# Reading substitutions in a minibinder against a bacterial HD domain-containing protein

The target is a bacterial HD domain-containing protein.

Target sequence: MKTVKEIARDMAYYSKGNLHDIDHFLRVWGYARDIADGECLSKRERYVLEVAAITHDIACPLCREKYGNTDGKNQEREGAVLVRAFLRDAGIPGELLERIVFLVGHHHSYDAVNGTDYQILLEADYIANALENHTPPSAVRQALKSVFRTKSGIEEAKTMLHLSSHS

Starting binder sequence: SKKKKEREEKEERMILEFFFTLIHIADVFYEASDDELNRLLDELEDEYNKLKNYKYAKEENKELLKKMLELGKLMVKKEIEKKAQ

The two are predicted to dock like this:
């Protein structure tokens, strides 16, 4: 079974033509690890989360080429197919592989969150996107109420997005 | 165009070395000593400076690696603070 580090290196090579994609997945992975460290995850859940964080945007290059954008549903559909192929020879147990594929295929869907791994991935991805897009503090504060659910994720967002408790 | 391709490939190699160092920091993050983490951050900064000083490097790539260097520093600072608790 490949380690998380080996998968991160493989993904960096896969994405070497687009440095923004590499930056994004490294940020999401870093935030996911920080949030997970403060939450109760099994070793299996931690592995799934970290691999999903690294690989969640695997379809972005294909979607840009095929559709001219990275709209969520197209990215989820294409990503599930691509990540399964990408991880084929990684030696990942089938149950963990299916969970990783599921997370990649649903990482823009907030209405059916089923598990702490899924919730942390959404929170980590939000923080990375908010930094990249210079999301205004008012929108971030709204997301803390509507998107974020973990204590550690809320603290991570406040730290990384420079929010004070008094606004 | 052969020279342009060679310049782009050199820039790409500098950037990959930076990312591989950052990935290594992440890998050893919980087991490494504070001194080792700080040494790895120095290495990461040196790799950033190589790109920063490369005449043909794109400005957007310099900005990107600077932001990633700052992220790496923040991650290590938080981990050192957690270990002290």
């Amino acid at each position: 079974m490949k380690t998380v580090k080996e998968i991160a290196r493989d993904m960096a090579y896969y994405s070497k033509g687009n440095l923004h994609d590499i930056d994004h997945f490294l940020r999401v992975w870093g935030y996911a690890r920080d949030i997970a460290d403060g939450e109760c995850l099994s070793k299996r859940e931690r592995y799934v989360l970290e691999v999903a964080a690294i690989t969640h945007d695997i379809a972005c290059p294909l979607c840009r080429e095929k559709y001219g954008n990275t709209d969520g549903k197209n990215q989820e559909r294409e990503g599930a197919v691509l990540v399964r192929a990408f991880l084929r020879d990684a030696g990942i147990p089938g149950e963990l592989l299916e969970r990783i594929v599921f997370l990649v295929g649903h990482h823009h869907s907030y209405d059916a969150v089923n598990g702490t791994d899924y919730q942390i991935l959404l929170e980590a991805d939000y923080i990375a996107n908010a930094l990249e897009n210079h999301t205004p503090p008012s929108a971030v504060r709204q997301a803390l109420k509507s998107v974020f659910r973990t204590k550690s994720g809320i603290e991570e967002a406040k730290t990384m997005l420079h929010l004070s408790s008094h606004s | 165009s052969k020279k342009k391709k060679e310049r782009e490939e050199k820039e790409e190699r500098m950037i990959l070395e930076f990312f591989f160092t950052l990935i290594h920091i992440a890998d050893v993050f919980y087991e490494a000593s504070d001194d080792e983490l700080n040494r790895l951050l120095d290495e990461l900064e040196d790799e950033y400076n190589k790109l920063k000083n490369y005449k043909y490097a794109k400005e957007e790539n310099k900005e990107l690696l600077k932001k990633m260097l700052e992220l790496g520093k923040l991650m290590v600072k938080k981990e050192i603070e957690k270990k002290a608790q």

All structures and binding outcomes here are computed predictions, not experimental measurements.

## 1. Position 20

The first candidate substitutes F to D at position 20, in the binder's first helix, and ranks about the same as the starting design. Binder F20 lies against target R9, whereas aspartate forms a salt bridge with that arginine. Elsewhere, binder M75 gains contact with target Y31. Arginine offers both a packing surface and a positive charge, so one interaction may compensate for the other. The starting design remains the baseline, the best design so far, on which the next candidate is built.

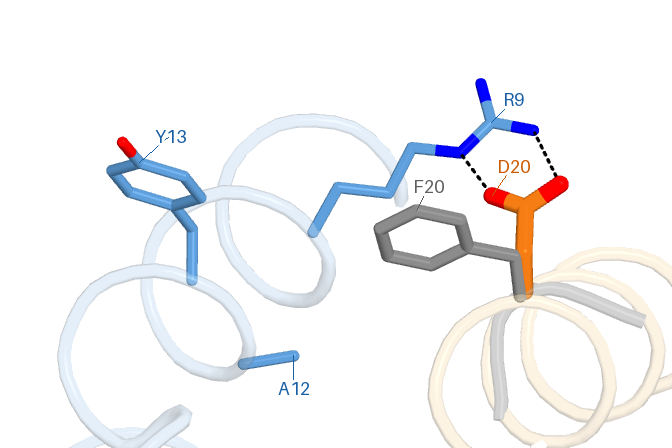
F to D at position 20 beside target R9, A12 and Y13, with the old side chain gray, the new one orange and target residues blue. Here and below, any dashes link polar atoms that lie close in one sampled model; the description keeps to bonds found in a majority of the models.

## 2. Position 16

Substituting L to M at position 16, also in helix 1, gives a better predicted binder. Leucine rests against target K16, while the longer, more flexible methionine reaches target A12 and Y13. Binder N61 also picks up contact with target L19. Methionine is chemically suited to alanine and an aromatic ring, although these contacts alone do not establish the cause of the gain. M16 joins the baseline.

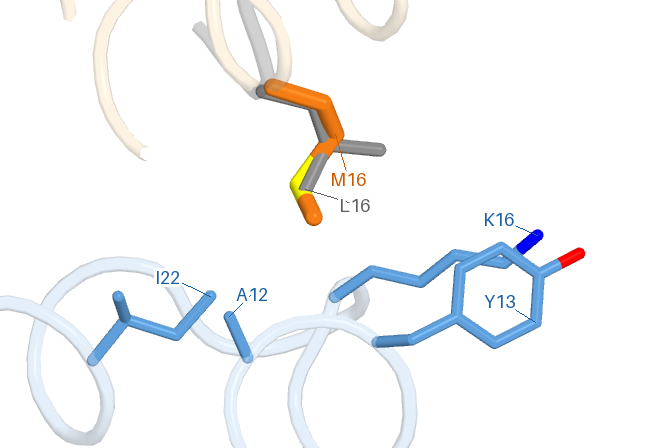
L to M at position 16, with target A12, Y13, K16 and I22.

## 3. Positions 20 and 29

This candidate combines F to N at position 20 with F to Y at position 29, and predicted affinity falls. Binder F20 packs against target R9, but asparagine only grazes target R9 and Y13. In the loop after helix 1, tyrosine trades F29's faint contact with target R33 for a hydrogen bond to target D34.

Asparagine supplies neither phenylalanine's broad surface nor aspartate's charge, which could explain the loss, but the loop substitution may also contribute. Neither is kept.

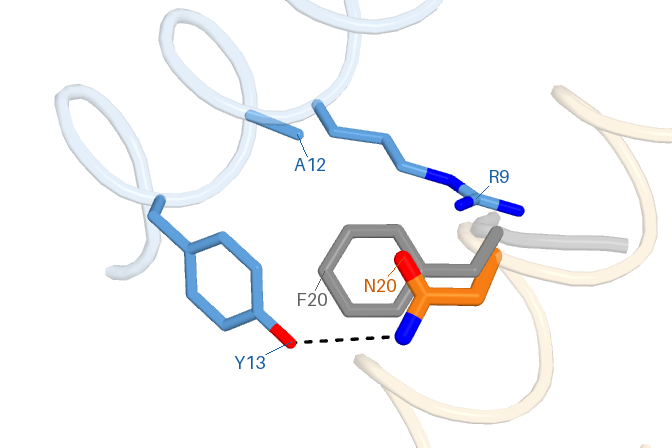
F to N at position 20, with target R9, A12 and Y13.

## 4. Positions 12 and 27

With E to W at position 12 and D to P at position 27, the candidate ranks far worse. In the baseline, these helix 1 residues lie against target K16 and K5, respectively. The candidate cannot be placed reliably on the target, so there are no new contacts to interpret. Proline lacks a backbone amide hydrogen and may distort the end of the helix, while tryptophan may be hard to accommodate. Their effects cannot be separated, and the baseline stands.

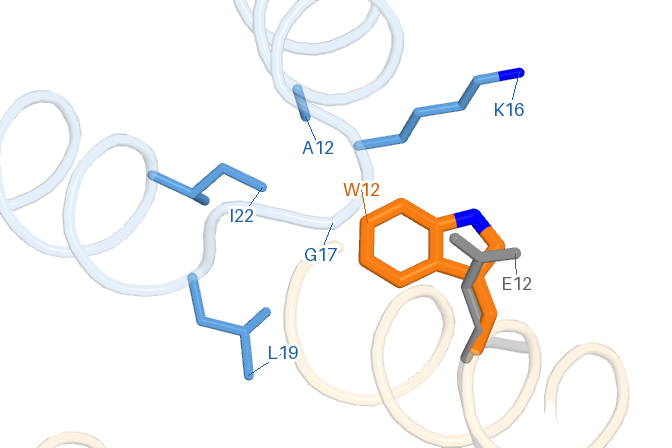
E to W at position 12, with nearby target residues including K16, G17 and L19.

## 5. Positions 20 and 27

Pairing F to G at position 20 with D to Q at position 27 is predicted to be strongly deleterious. Binder F20 and D27 originally meet target R9 and K5, respectively, but how this candidate sits on the target is uncertain. Glycine removes the side chain and tends to destabilize helices, making it a plausible cause. Losing a negative charge near target K5 could matter too. Both substitutions are discarded.

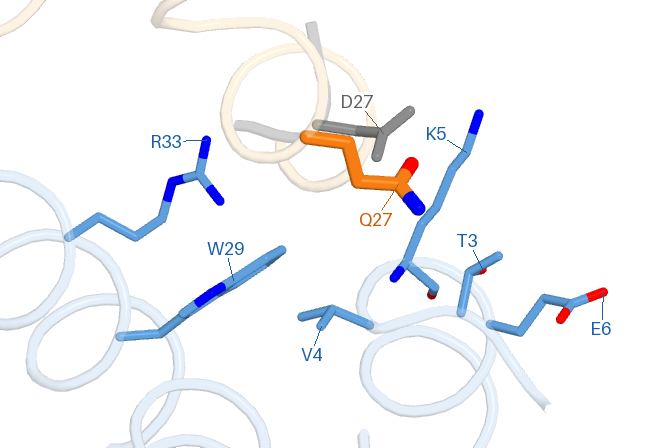
D to Q at position 27, laid onto the baseline's pose, near target K5, W29 and R33.

## 6. Position 29

Predicted affinity rises with F to D at position 29. Both side chains make only marginal contact with target R33 from the binder's loop, and the contact changes occur elsewhere. Binder L22 now meets target L26, and binder D27 meets target W29. Binder H24 switches from hydrogen bonding to packing with target K5, binder I23 loses contact with that lysine, and binder Y30 loses its hydrogen bond to the backbone of target R33.

Aspartate may suit a loop near a positive charge better than a little-used hydrophobic ring does, or it may let helix 1 settle differently. D29 is carried forward.

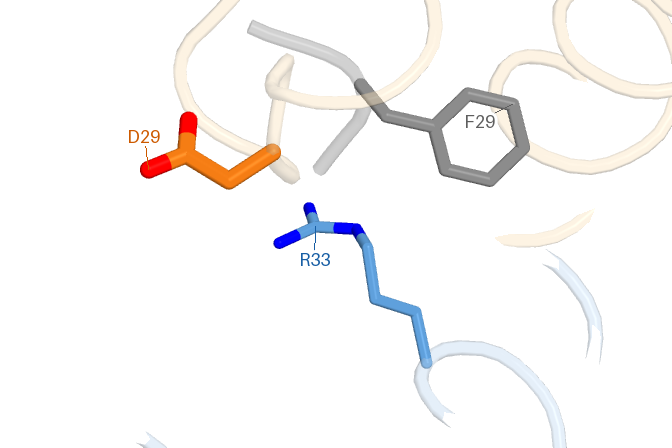
F to D at position 29, with target R33.

## 7. Position 78

Substituting K to L at position 78, in helix 3, produces a much poorer predicted binder. Lysine forms salt bridges with target D34 and E156, whereas leucine merely brushes target D34 and M160. A contact gained between binder N61 and target L19 does not make up the difference. The likely problem is that a nonpolar side chain leaves this acidic patch without a polar partner. The baseline retains K78.

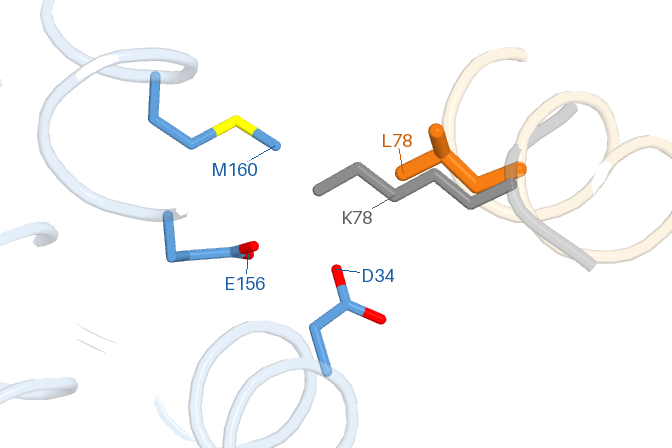
K to L at position 78, with target D34, E156 and M160.

## 8. Positions 24 and 26

The candidate carrying H to D at position 24 and A to Y at position 26 ranks far worse. On helix 1, aspartate replaces histidine's packing against target K5 with salt bridges to target K5 and R9. Tyrosine keeps alanine's contact with target W29 and its backbone hydrogen bond to target R33. It also lies against target L26 and G30 and hydrogen bonds to the backbone of target L26. Binder N61 gains contact with target L19.

These apparently favorable contacts do not explain the result. Crowding by tyrosine or the cost of burying aspartate might, but neither is tested alone. The baseline is unchanged.

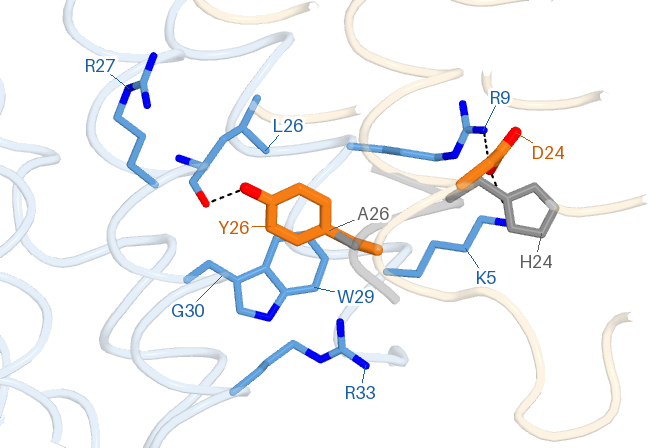
H to D at position 24 and A to Y at position 26, with target residues including K5, R9, L26, W29 and G30.

## 9. Positions 19 and 26

Together, F to L at position 19 and A to L at position 26 are predicted to be beneficial. Binder L19 covers target L19 and I22, as phenylalanine does. Binder L26 preserves the contact with target W29 and the backbone hydrogen bond to target R33, and additionally reaches target L26. Elsewhere, binder E12 gains a salt bridge with target K16, binder H24 a hydrogen bond to target K5, and binder N61 a contact with target L19.

Redistributing hydrophobic bulk along helix 1 may improve its fit, though neither substitution can take the credit alone. Both enter the baseline.

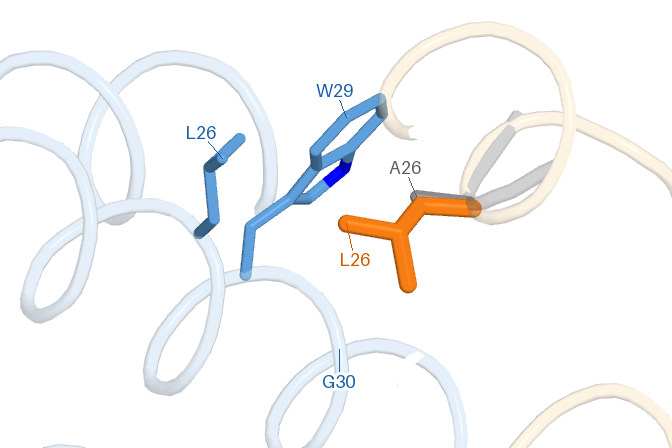
A to L at position 26, with target L26, W29 and G30.

## 10. Positions 61 and 68

With N to R at position 61 and M to R at position 68, both in helix 3, predicted affinity falls sharply. Position 61 still touches target L19. Binder M68 lies against target L19 and D23, while its replacement forms a salt bridge with D23 but also approaches the positive target R27. Binder E12 exchanges its salt bridge with target K16 for a hydrogen bond to the backbone of target G17. Hydrogen bonds from binder H24 to target K5 and from the binder D27 backbone to target R33 disappear.

Repulsion and lost packing may outweigh the new salt bridge, although R61 could share responsibility. Neither arginine is kept.

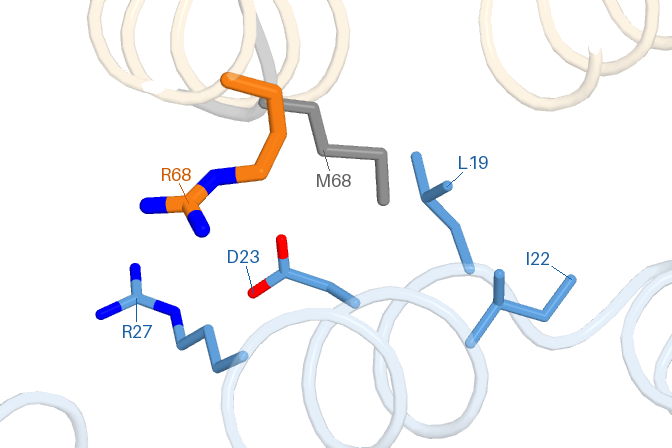
M to R at position 68, with target L19, I22, D23 and R27.

## 11. Position 64

Substituting L to Y at position 64 is predicted to be neutral. Tyrosine retains this helix 3 position's contacts with target L19 and D23 and extends to target H20. Binder L71 gains contact with target L26, but binder L19 and L65 lose theirs with target L19, and binder E12 loses its salt bridge with target K16. The gains and losses may cancel. The baseline keeps L64.

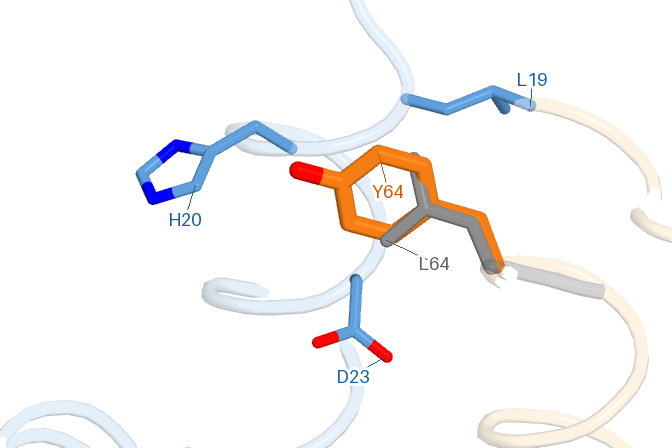
L to Y at position 64, with target L19, H20 and D23.

## 12. Position 74

The candidate with L to K at position 74 ranks about level with the baseline. Leucine on helix 3 packs against target M160, whereas lysine only skims target M160 and H162. This suggests that the leucine's hydrophobic contact contributes little. L74 stays.

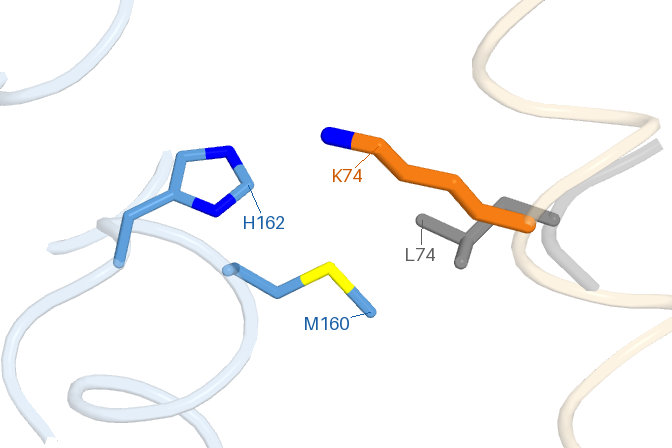
L to K at position 74, with target M160 and H162.

## 13. Position 78

Predicted affinity is essentially unchanged by K to H at position 78. Lysine's salt bridges with target D34 and E156, and its packing against target D34 and M160, give way to a hydrogen bond with D34. Set beside the leucine result on an earlier baseline, this suggests that a polar partner for D34 matters more than the salt bridges themselves. K78 remains in the baseline.

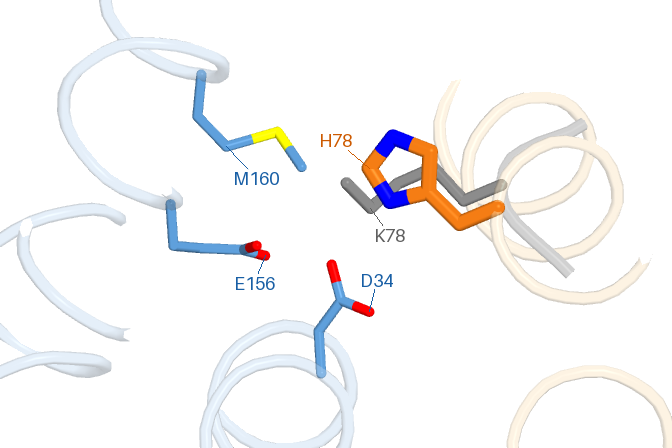
K to H at position 78, with target D34, E156 and M160.

## 14. Positions 26 and 64

Combining L to V at position 26 with L to T at position 64 gives a comparable predicted binder. Valine keeps the contact with target W29 and the backbone hydrogen bond to target R33 but no longer reaches target L26. Threonine retains target L19 and gives up target D23.

Binder M68 and L71 gain contacts with target I22 and L26, respectively, while binder I15, I23 and M75 lose theirs with target L19, L26 and Y31. The interface appears to absorb the smaller side chains by repacking. Neither substitution is adopted.

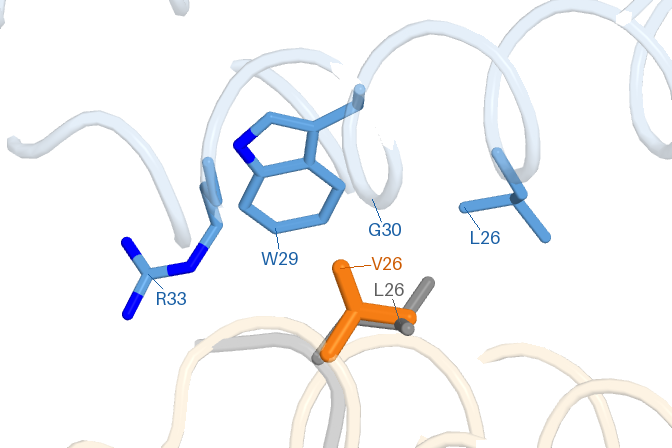
L to V at position 26, with target L26, W29, G30 and R33.

## 15. Position 16

Substituting M to F at position 16 leaves the ranking about where it is. Both side chains lie against target A12, Y13 and K16, so this surface seems to accept a rigid ring as readily as a flexible chain. The baseline keeps methionine.

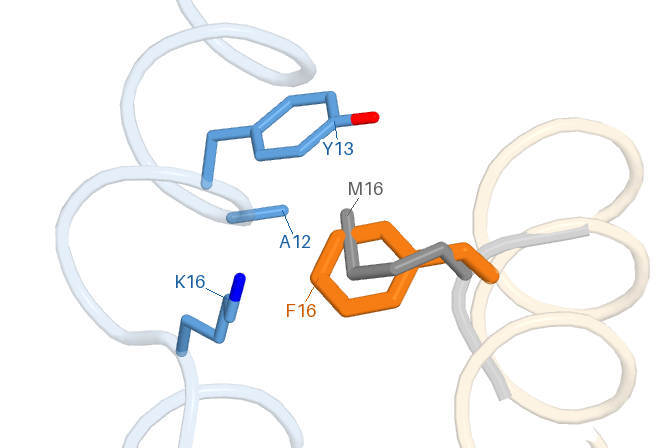
M to F at position 16, with target A12, Y13 and K16.

## 16. Position 16

The substitution M to K at position 16 is predicted to be neutral. Methionine's contacts with target A12, Y13 and K16 vanish, and the new lysine finds no lasting partner. Binder E12 also stops packing against target K16. Packing at position 16 therefore seems dispensable, and the contacts leave methionine's earlier advantage over leucine unexplained. M16 stays.

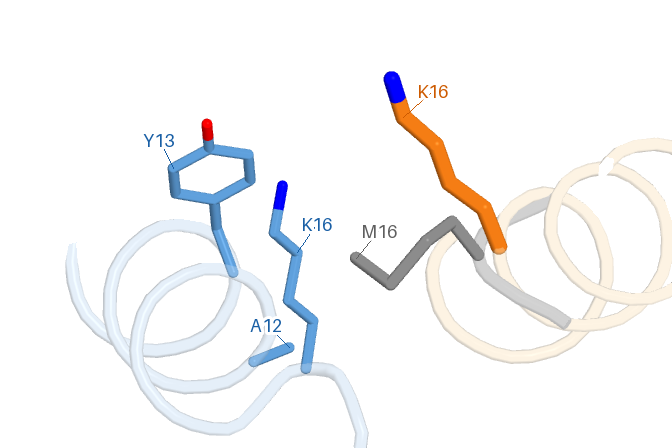
M to K at binder position 16, with target A12, Y13 and K16.

## 17. Position 75

With M to V at position 75, predicted affinity holds roughly steady. Methionine reaches from helix 3 to target G30 and Y31, while the shorter valine makes no persistent target contact. Binder K78 also loses its packing against target D34. These contacts appear to contribute little, and the baseline retains M75.

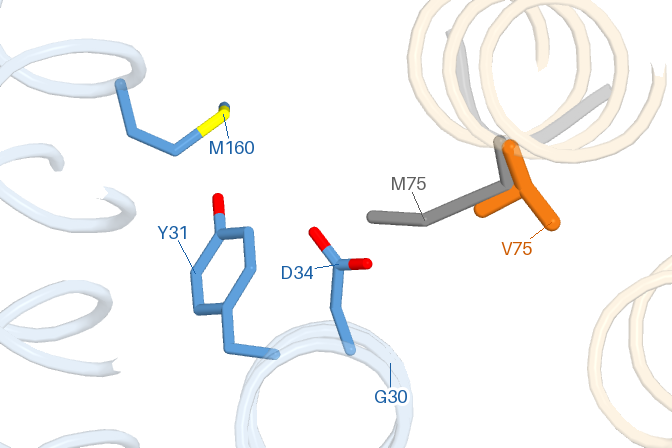
M to V at position 75, with target G30, Y31, D34 and M160.

## The final design and what the predictions favor

Candidate 9 is the best design overall. It ranks far better than the start and has a confidently predicted interface. It carries L to M at position 16, F to L at position 19, A to L at position 26 and F to D at position 29.

Final binder sequence: SKKKKEREEKEERMIMEFLFTLIHILDVDYEASDDELNRLLDELEDEYNKLKNYKYAKEENKELLKKMLELGKLMVKKEIEKKAQ

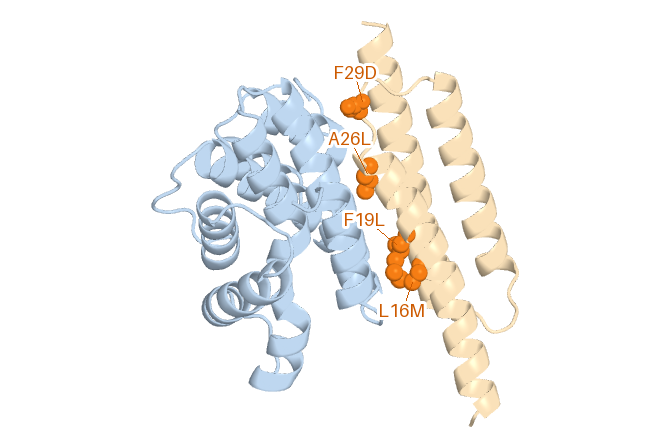
The final complex, with the target pale blue, the binder pale orange and side chains that differ from the start as orange spheres.

The predictions favor a hydrophobic face on helix 1, where binder I15, L19, L22, I23 and L26 cover target L19, I22, L26 and W29. Medium-sized aliphatic side chains suit binder positions 19 and 26, although that evidence comes from paired substitutions. Binder position 20 can meet target R9 with either a ring or a negative charge. Near the helix's end, the backbone of binder positions 26 to 28 hydrogen bonds to target R33, and aspartate is favored over phenylalanine at position 29.

On helix 3, binder L64 and M68 lie against target L19 and D23. Position 78 favors a polar partner for target D34, such as lysine or histidine. Positions 64, 74 and 75 tolerate the replacements tried, and back on helix 1, position 16 accepts phenylalanine or lysine about as well as methionine.

The clearest thing to avoid is leucine at position 78. Paired substitutions also argue, less directly, against asparagine or glycine at 20, tryptophan at 12 with proline at 27, aspartate at 24 with tyrosine at 26, and arginines at 61 and 68. Added contacts alone do not reliably raise predicted affinity for this target.